Biochemist: The target is a ribonucleoside-diphosphate reductase from the Patescibacteria group, possibly just one domain. Our binder is a nanobody.

Target: MQNPIELTRRRLPDERKGFIHRFQIEGGHKGYITVGIYEDGTPGELFIVMSKGGSTLSGLMDTIAVSVSMLLQHGVPLKLLVKKFANTRFEPFGQTSNLCIPEATSISDYIFRWLGMKFLSLEELTEIGVLTKCHQCEKVIVGENTSYTCIACLSH

Starting nanobody: EVQLQASGGGFVQPGGSLRLSCAASGYLSDLFIVGWFRQAPGKEREFVSAIRIGIRGDTYYADSVKGRFTISRDNSKNTVYLQMNSLRAEDTATYYCAPAAFLSARGVRRYYKYWGQGTQVTVSS

Folding the sequences together gives this model.
Amino acid sequence: MQNPIELTRRRLPDERKGFIHRFQIEGGHKGYITVGIYEDGTPGELFIVMSKGGSTLSGLMDTIAVSVSMLLQHGVPLKLLVKKFANTRFEPFGQTSNLCIPEATSISDYIFRWLGMKFLSLEELTEIGVLTKCHQCEKVIVGENTSYTCIACLSH
Amino acid sequence: EVQLQASGGGFVQPGGSLRLSCAASGYLSDLFIVGWFRQAPGKEREFVSAIRIGIRGDTYYADSVKGRFTISRDNSKNTVYLQMNSLRAEDTATYYCAPAAFLSARGVRRYYKYWGQGTQVTVSS
């Protein structure tokens, strides 16, 4: 007789810290990301609210947020989720108001890149393909005049 | 749109210390990275230090300043600091702070210019 598989849920405390992030994607598509964090600073819950409530898009984003929250609370690493869901393509997509995520291929792409940039190391982001390494330096990229350039390359 | 203003420069003897301030006109938390850069007359602008804004707080330093300079931030004052110790004549430059961005694997980027006014640091005996 096999033992049943047990899933251990790590719930967040009733009072918790988090981030609320407003975003906008091309075409006037606005929304908010709310992320609740555990005491160790890691994310444990997600909410996604689109400005136009009650739409199919809003309902799908709510479903994604609940699903991701359950995955995080059951120990799925954020790195894996970002790797799986960044670069997804669906409308709305386009330019964003966020300097560090200048273009998104979907709302999901934006959200998971934002989560990655908020919580993952530079090395992790590069490993999973969210960020591009400079082949000479592997350093943080800094914008100048008309382009973003590698910090080490700016030094030379 | 967040604007950054560098201040706190001045004249200092070799081996001395200065603390530069980078005050944000908007919310510092709207940025992912803030960087310090410097430019001496007749030379190209060079990276000095950077700090991630938010939960991680990772810091980055040019090799020429490691161990001597410390970047930090104070969220309550909406300000990033650069503590410069053991100053040398070669540190003489105009110092700037600016928002920074990661290079995306997507290959498409927004471009903008935010250098603001710099603050002069002069190290001389």

Where does it sit?

Structural biologist: Across a target helix carrying R113 and M117, and nearby loops and strands. Numbering is sequential along each chain, with no antibody scheme. All structures and binding changes here are computed predictions, not measurements.

Biochemist: What do the nanobody swaps R56G, F102L and R109H do?

Structural biologist: R56 lies against target F119, L120 and S121, F102 against target M117, L122 and L131, and R109 grazes target P102. The variant is expected to be a far weaker binder. It has no reliable placement, so the contacts cannot explain why.

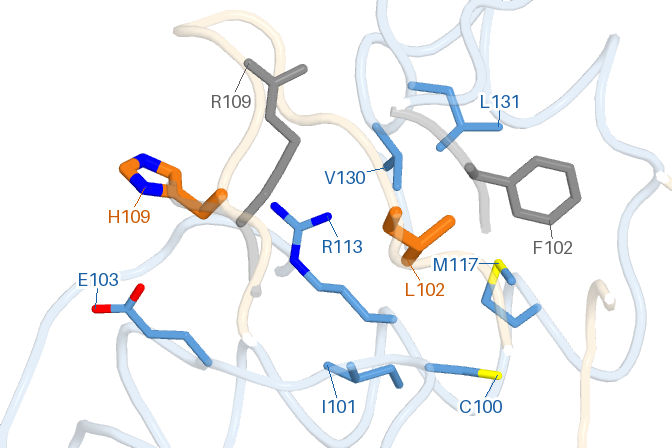
F102L and R109H near target M117, L131 and E103, with old side chains gray, new ones orange and target residues blue. Throughout, dashed lines are the polar contacts of just the one model drawn; the text follows the consensus of the predictions, so the two can differ.

Biochemist: And R56K with L103K?

Structural biologist: Besides R56's contacts, L103 touches target T132 and I141 and shares a backbone hydrogen bond with T132. Predicted binding is reduced. K56 loses target S121, while K103 trades leucine's contacts for target Y148. A charge may suit that partly hydrophobic spot poorly, though either swap could be responsible.

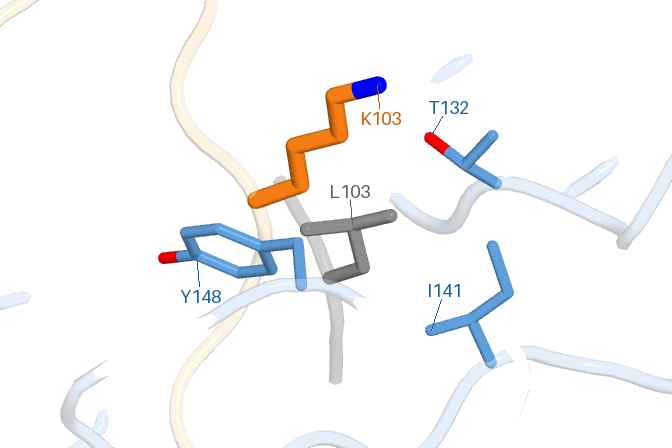
L103K with target T132, I141 and Y148.

Biochemist: What about A100L, A101P and S104N in CDR3?

Structural biologist: A100 brushes target C100 and V142, A101 meets target Y148, and S104's backbone bonds to target T132. Predicted binding is essentially unchanged. L100 reaches target I141 and V142 while P101 loses Y148, perhaps an even trade. N104 keeps the backbone bond.

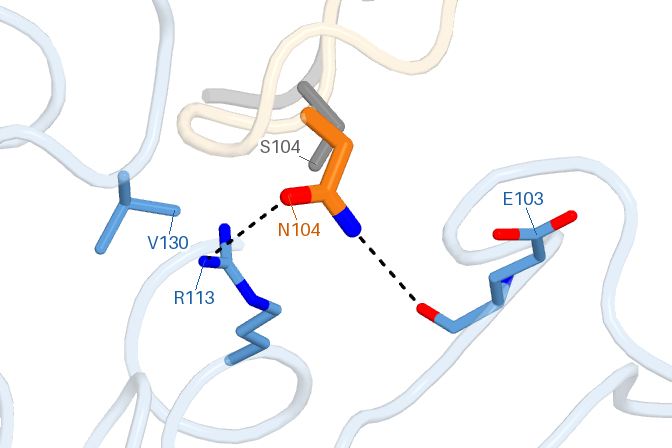
S104N near target E103, R113 and V130.

Biochemist: How about I33P and R56D?

Structural biologist: I33 has no steady target contact, while R56 rests along target F119 to S121. The pair is expected to hurt badly, and no dependable pose emerges. Proline could distort CDR1, or aspartate could be too short and polar to replace arginine.

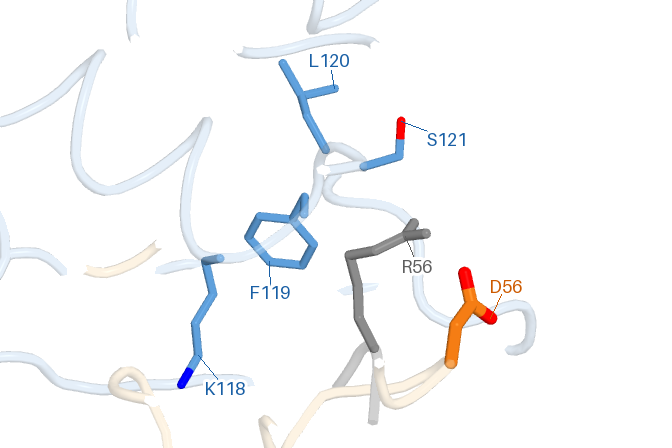
R56D laid onto the earlier design's pose, beside target F119, L120 and S121.

Biochemist: Suppose we take A100I and A101Y?

Structural biologist: These alanines offer only light touches on target C100 and V142, and contact with Y148. Predicted binding is improved, making this the current lead. The nanobody shifts: I100 meets target T149, and Y101 covers target L99 and C100 while its backbone bonds to T149. Together they probably bury more hydrophobic surface.

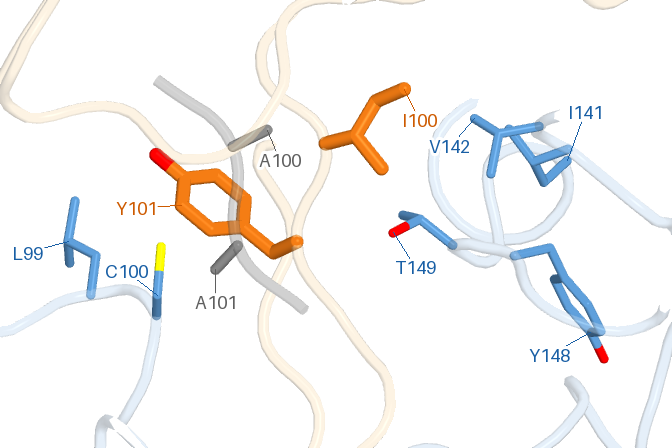
A100I and A101Y among target L99, C100, V142 and T149.

Biochemist: On that lead, what of R52K and F102L?

Structural biologist: R52 hydrogen-bonds to the backbone of target M117 and L120, and F102 now touches target L122, L131 and Y148. This is expected to be a weaker binder. K52 keeps only the M117 bond, L102 contacts target L131 and V142, and neighboring CDR2 contacts fall away. The altered seating may be the cost.

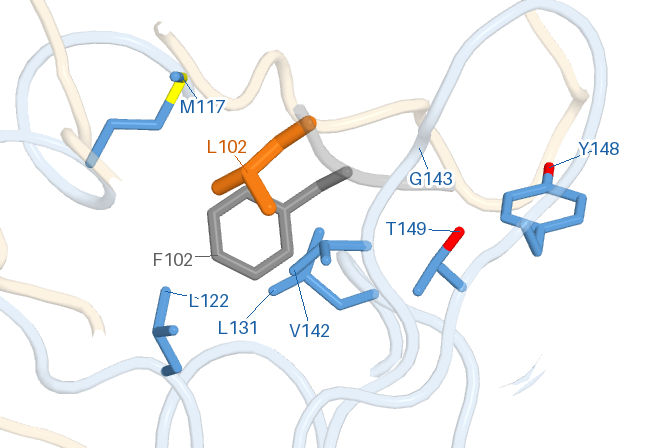
F102L among target L122, L131, V142 and Y148.

Biochemist: And F102P alone?

Structural biologist: It removes the same ring from target L122, L131 and Y148. The swap is expected to help, and joins the current lead. Proline retains only L131, though binder R52 gains target L122. Contacts hardly explain the gain; proline may hold CDR3 in a favorable shape.

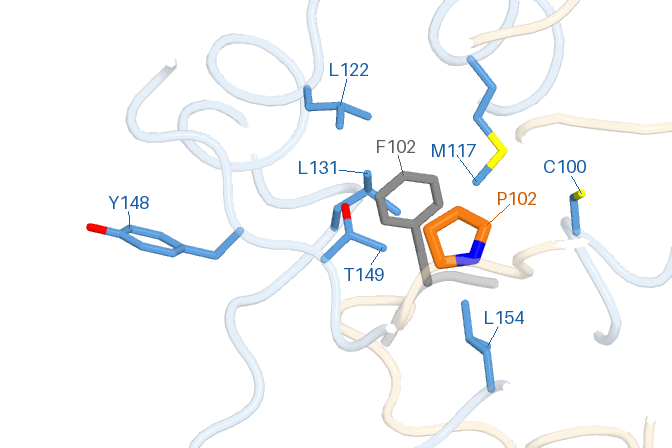
F102P near target L122, L131 and Y148.

Biochemist: What happens with G54Y, I55S and Y111K?

Structural biologist: Only I55 has steady contacts, with target F19, G41 and F119. Predicted binding stays about level. S55 gives up most of that patch, but Y54 finds target K118 and K111 finds target N145, possibly compensating.

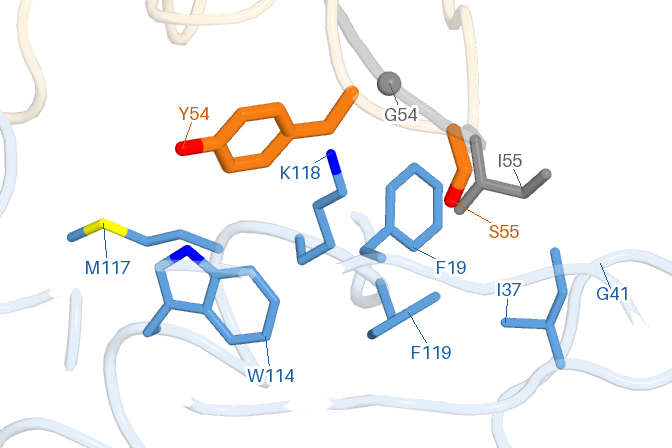
G54Y and I55S near target F19, K118 and F119.

Biochemist: What about P102V and R109Y?

Structural biologist: Binder P102 touches target L131, and R109 skims the target's own P102. Together these are expected to hurt. V102 adds target M117 and Y109 settles against target P102, yet binder L103 loses its packing against target T132. Giving up proline's constraint could be responsible, but the swaps aren't separated.

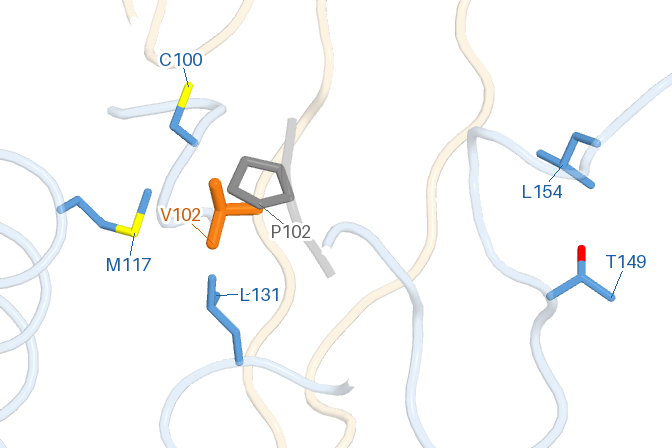
P102V near target M117 and L131.

Biochemist: And I55V with R110E?

Structural biologist: I55 covers target F19, G41 and F119, while R110 has no steady partner in this lead. Predicted binding hardly moves. V55 keeps both aromatic contacts and E110 stays free, so little is apparently at stake.

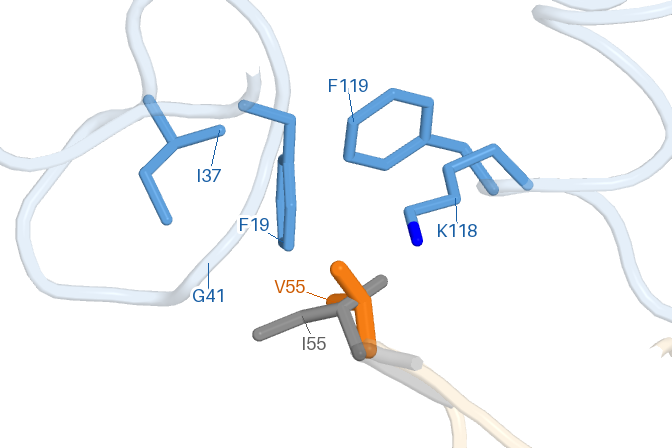
I55V beside target F19, K118 and F119.

Biochemist: What if I55V comes with Y101P and K113L?

Structural biologist: Alongside I55's patch, Y101 covers target L99 and C100; binder K113 makes no lasting contact. Again, predicted binding is about the same. V55 holds target F19 and F119, L113 stays free, and P101 merely brushes target V142 and G143. The tyrosine seems dispensable here, perhaps because binder P102 picks up target C100.

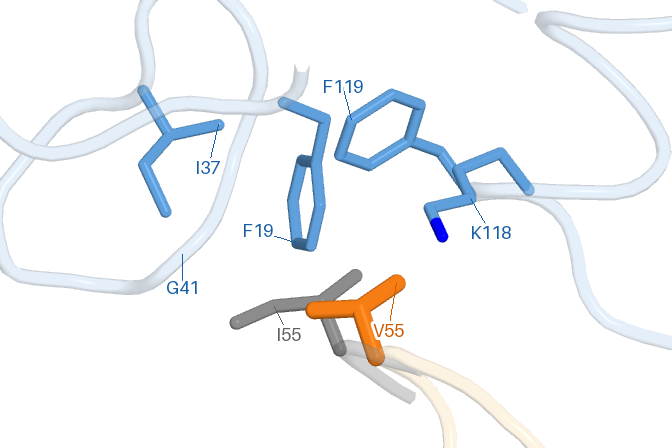
I55V with target F19, G41 and F119.

Biochemist: How do F32Y, A105S and R110E fare?

Structural biologist: F32 touches target C100, A105 touches target L131 and bonds backbone to backbone with V130, and R110 is unengaged. The variant is expected to be a stronger binder, and the current lead takes all three. Y32 hydrogen-bonds to target N98, S105 adds bonds to target R113 and the G129 and V130 backbone, and E110 meets target T146. The new hydroxyls plausibly matter most, since R110E appeared earlier without benefit, but no swap is isolated.

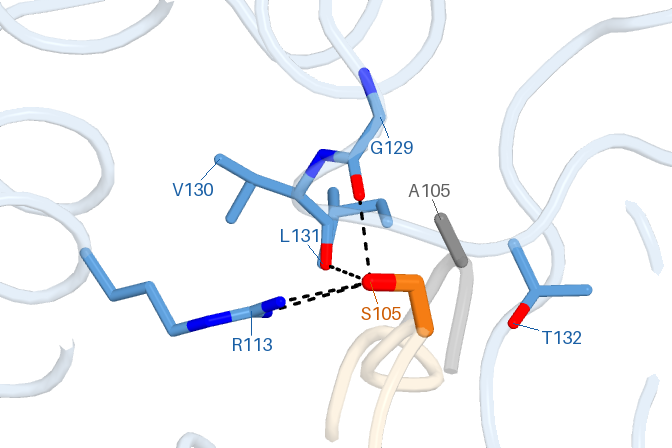
A105S with target R113, G129, V130 and L131.

Biochemist: What about I33A, P102L and R106G?

Structural biologist: I33 grazes target L122, and P102 nestles against target M117, L131 and V142. R106 forms a salt bridge with target D109 and a hydrogen bond with N87, though near the positive R89 and R113. Predicted binding is sharply reduced, with no trustworthy pose. Replacing proline and introducing glycine may loosen CDR3.

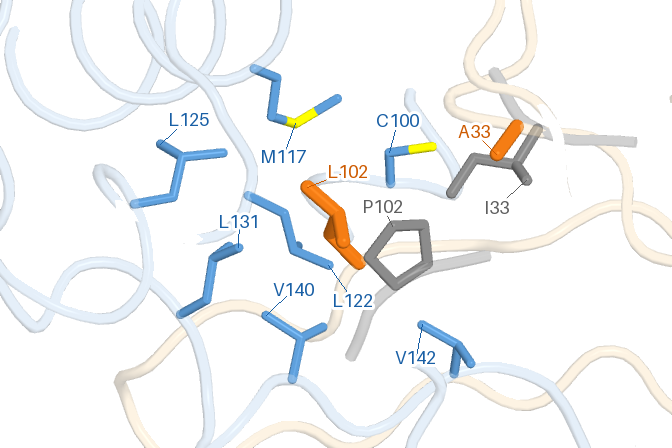
P102L and I33A near target M117, L122, L131 and V142.

Biochemist: And R52I by itself?

Structural biologist: R52 bonds to the backbone of target M117 and L120 and leans on L122. No real change in binding is predicted. Isoleucine loses both bonds but keeps L122, which binder Y32 now also touches, so packing may suffice.

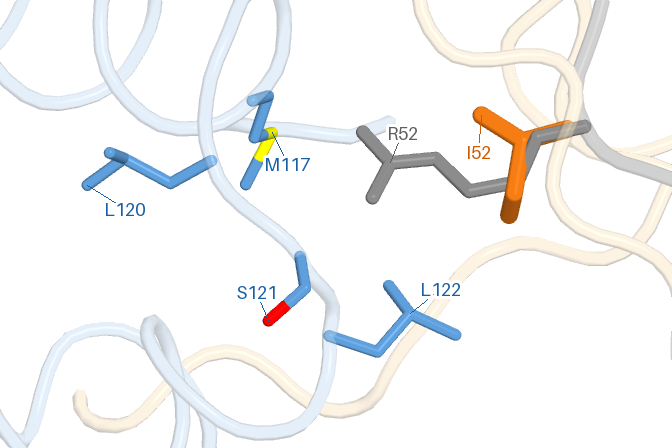
R52I beside target M117, L120 and L122.

Biochemist: What does R106T do?

Structural biologist: R106 engages target D109 and N87 and lies along E103 to T105. Predicted binding is roughly unchanged. Threonine bonds to target E103's backbone and touches R113. Losing the salt bridge may be offset by removing repulsion from target R89 and R113.

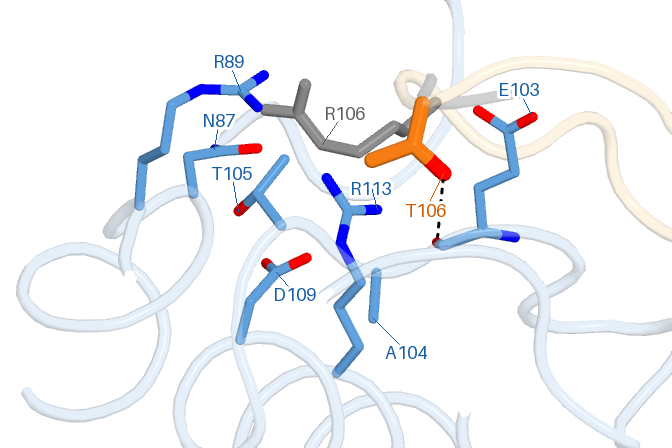
R106T among target N87, E103, D109 and R113.

Biochemist: Which design comes out best overall?

Structural biologist: The one carrying F32Y, A100I, A101Y, F102P, A105S and R110E. Its modelled interface is confident, and it is expected to be a far stronger binder than the start.

Final nanobody: EVQLQASGGGFVQPGGSLRLSCAASGYLSDLYIVGWFRQAPGKEREFVSAIRIGIRGDTYYADSVKGRFTISRDNSKNTVYLQMNSLRAEDTATYYCAPIYPLSSRGVREYYKYWGQGTQVTVSS

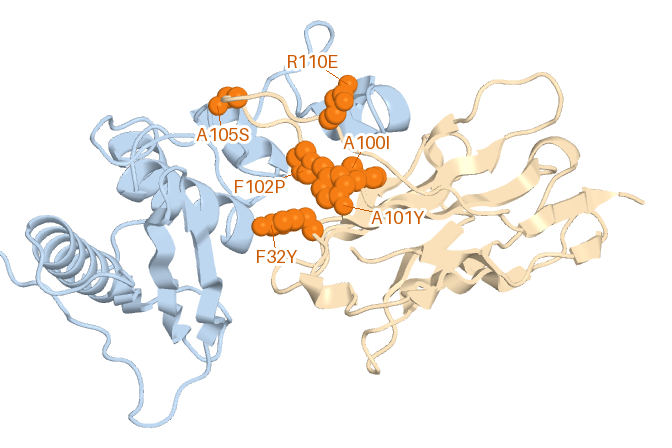
The final complex, target pale blue and binder pale orange, with side chains that differ from the start as orange spheres.

Biochemist: So what does this target want?

Structural biologist: The predictions favor a snug, largely hydrophobic CDR3 center: I100 and Y101 over target V142, L99 and C100, though proline is tolerated at 101; proline at 102 against target M117 and L131; and L103 along target T132 and I141, secured by backbone bonds. They favor hydroxyls at binder 32 and 105, reaching target N98 and R113, and keeping R56 along target F119 to S121. Binder positions 52, 55 and 106 allow some variety.

They argue against replacing R56, putting lysine at 103, or using leucine or valine at 102. Each accompanies weaker predicted binding, although always alongside other swaps.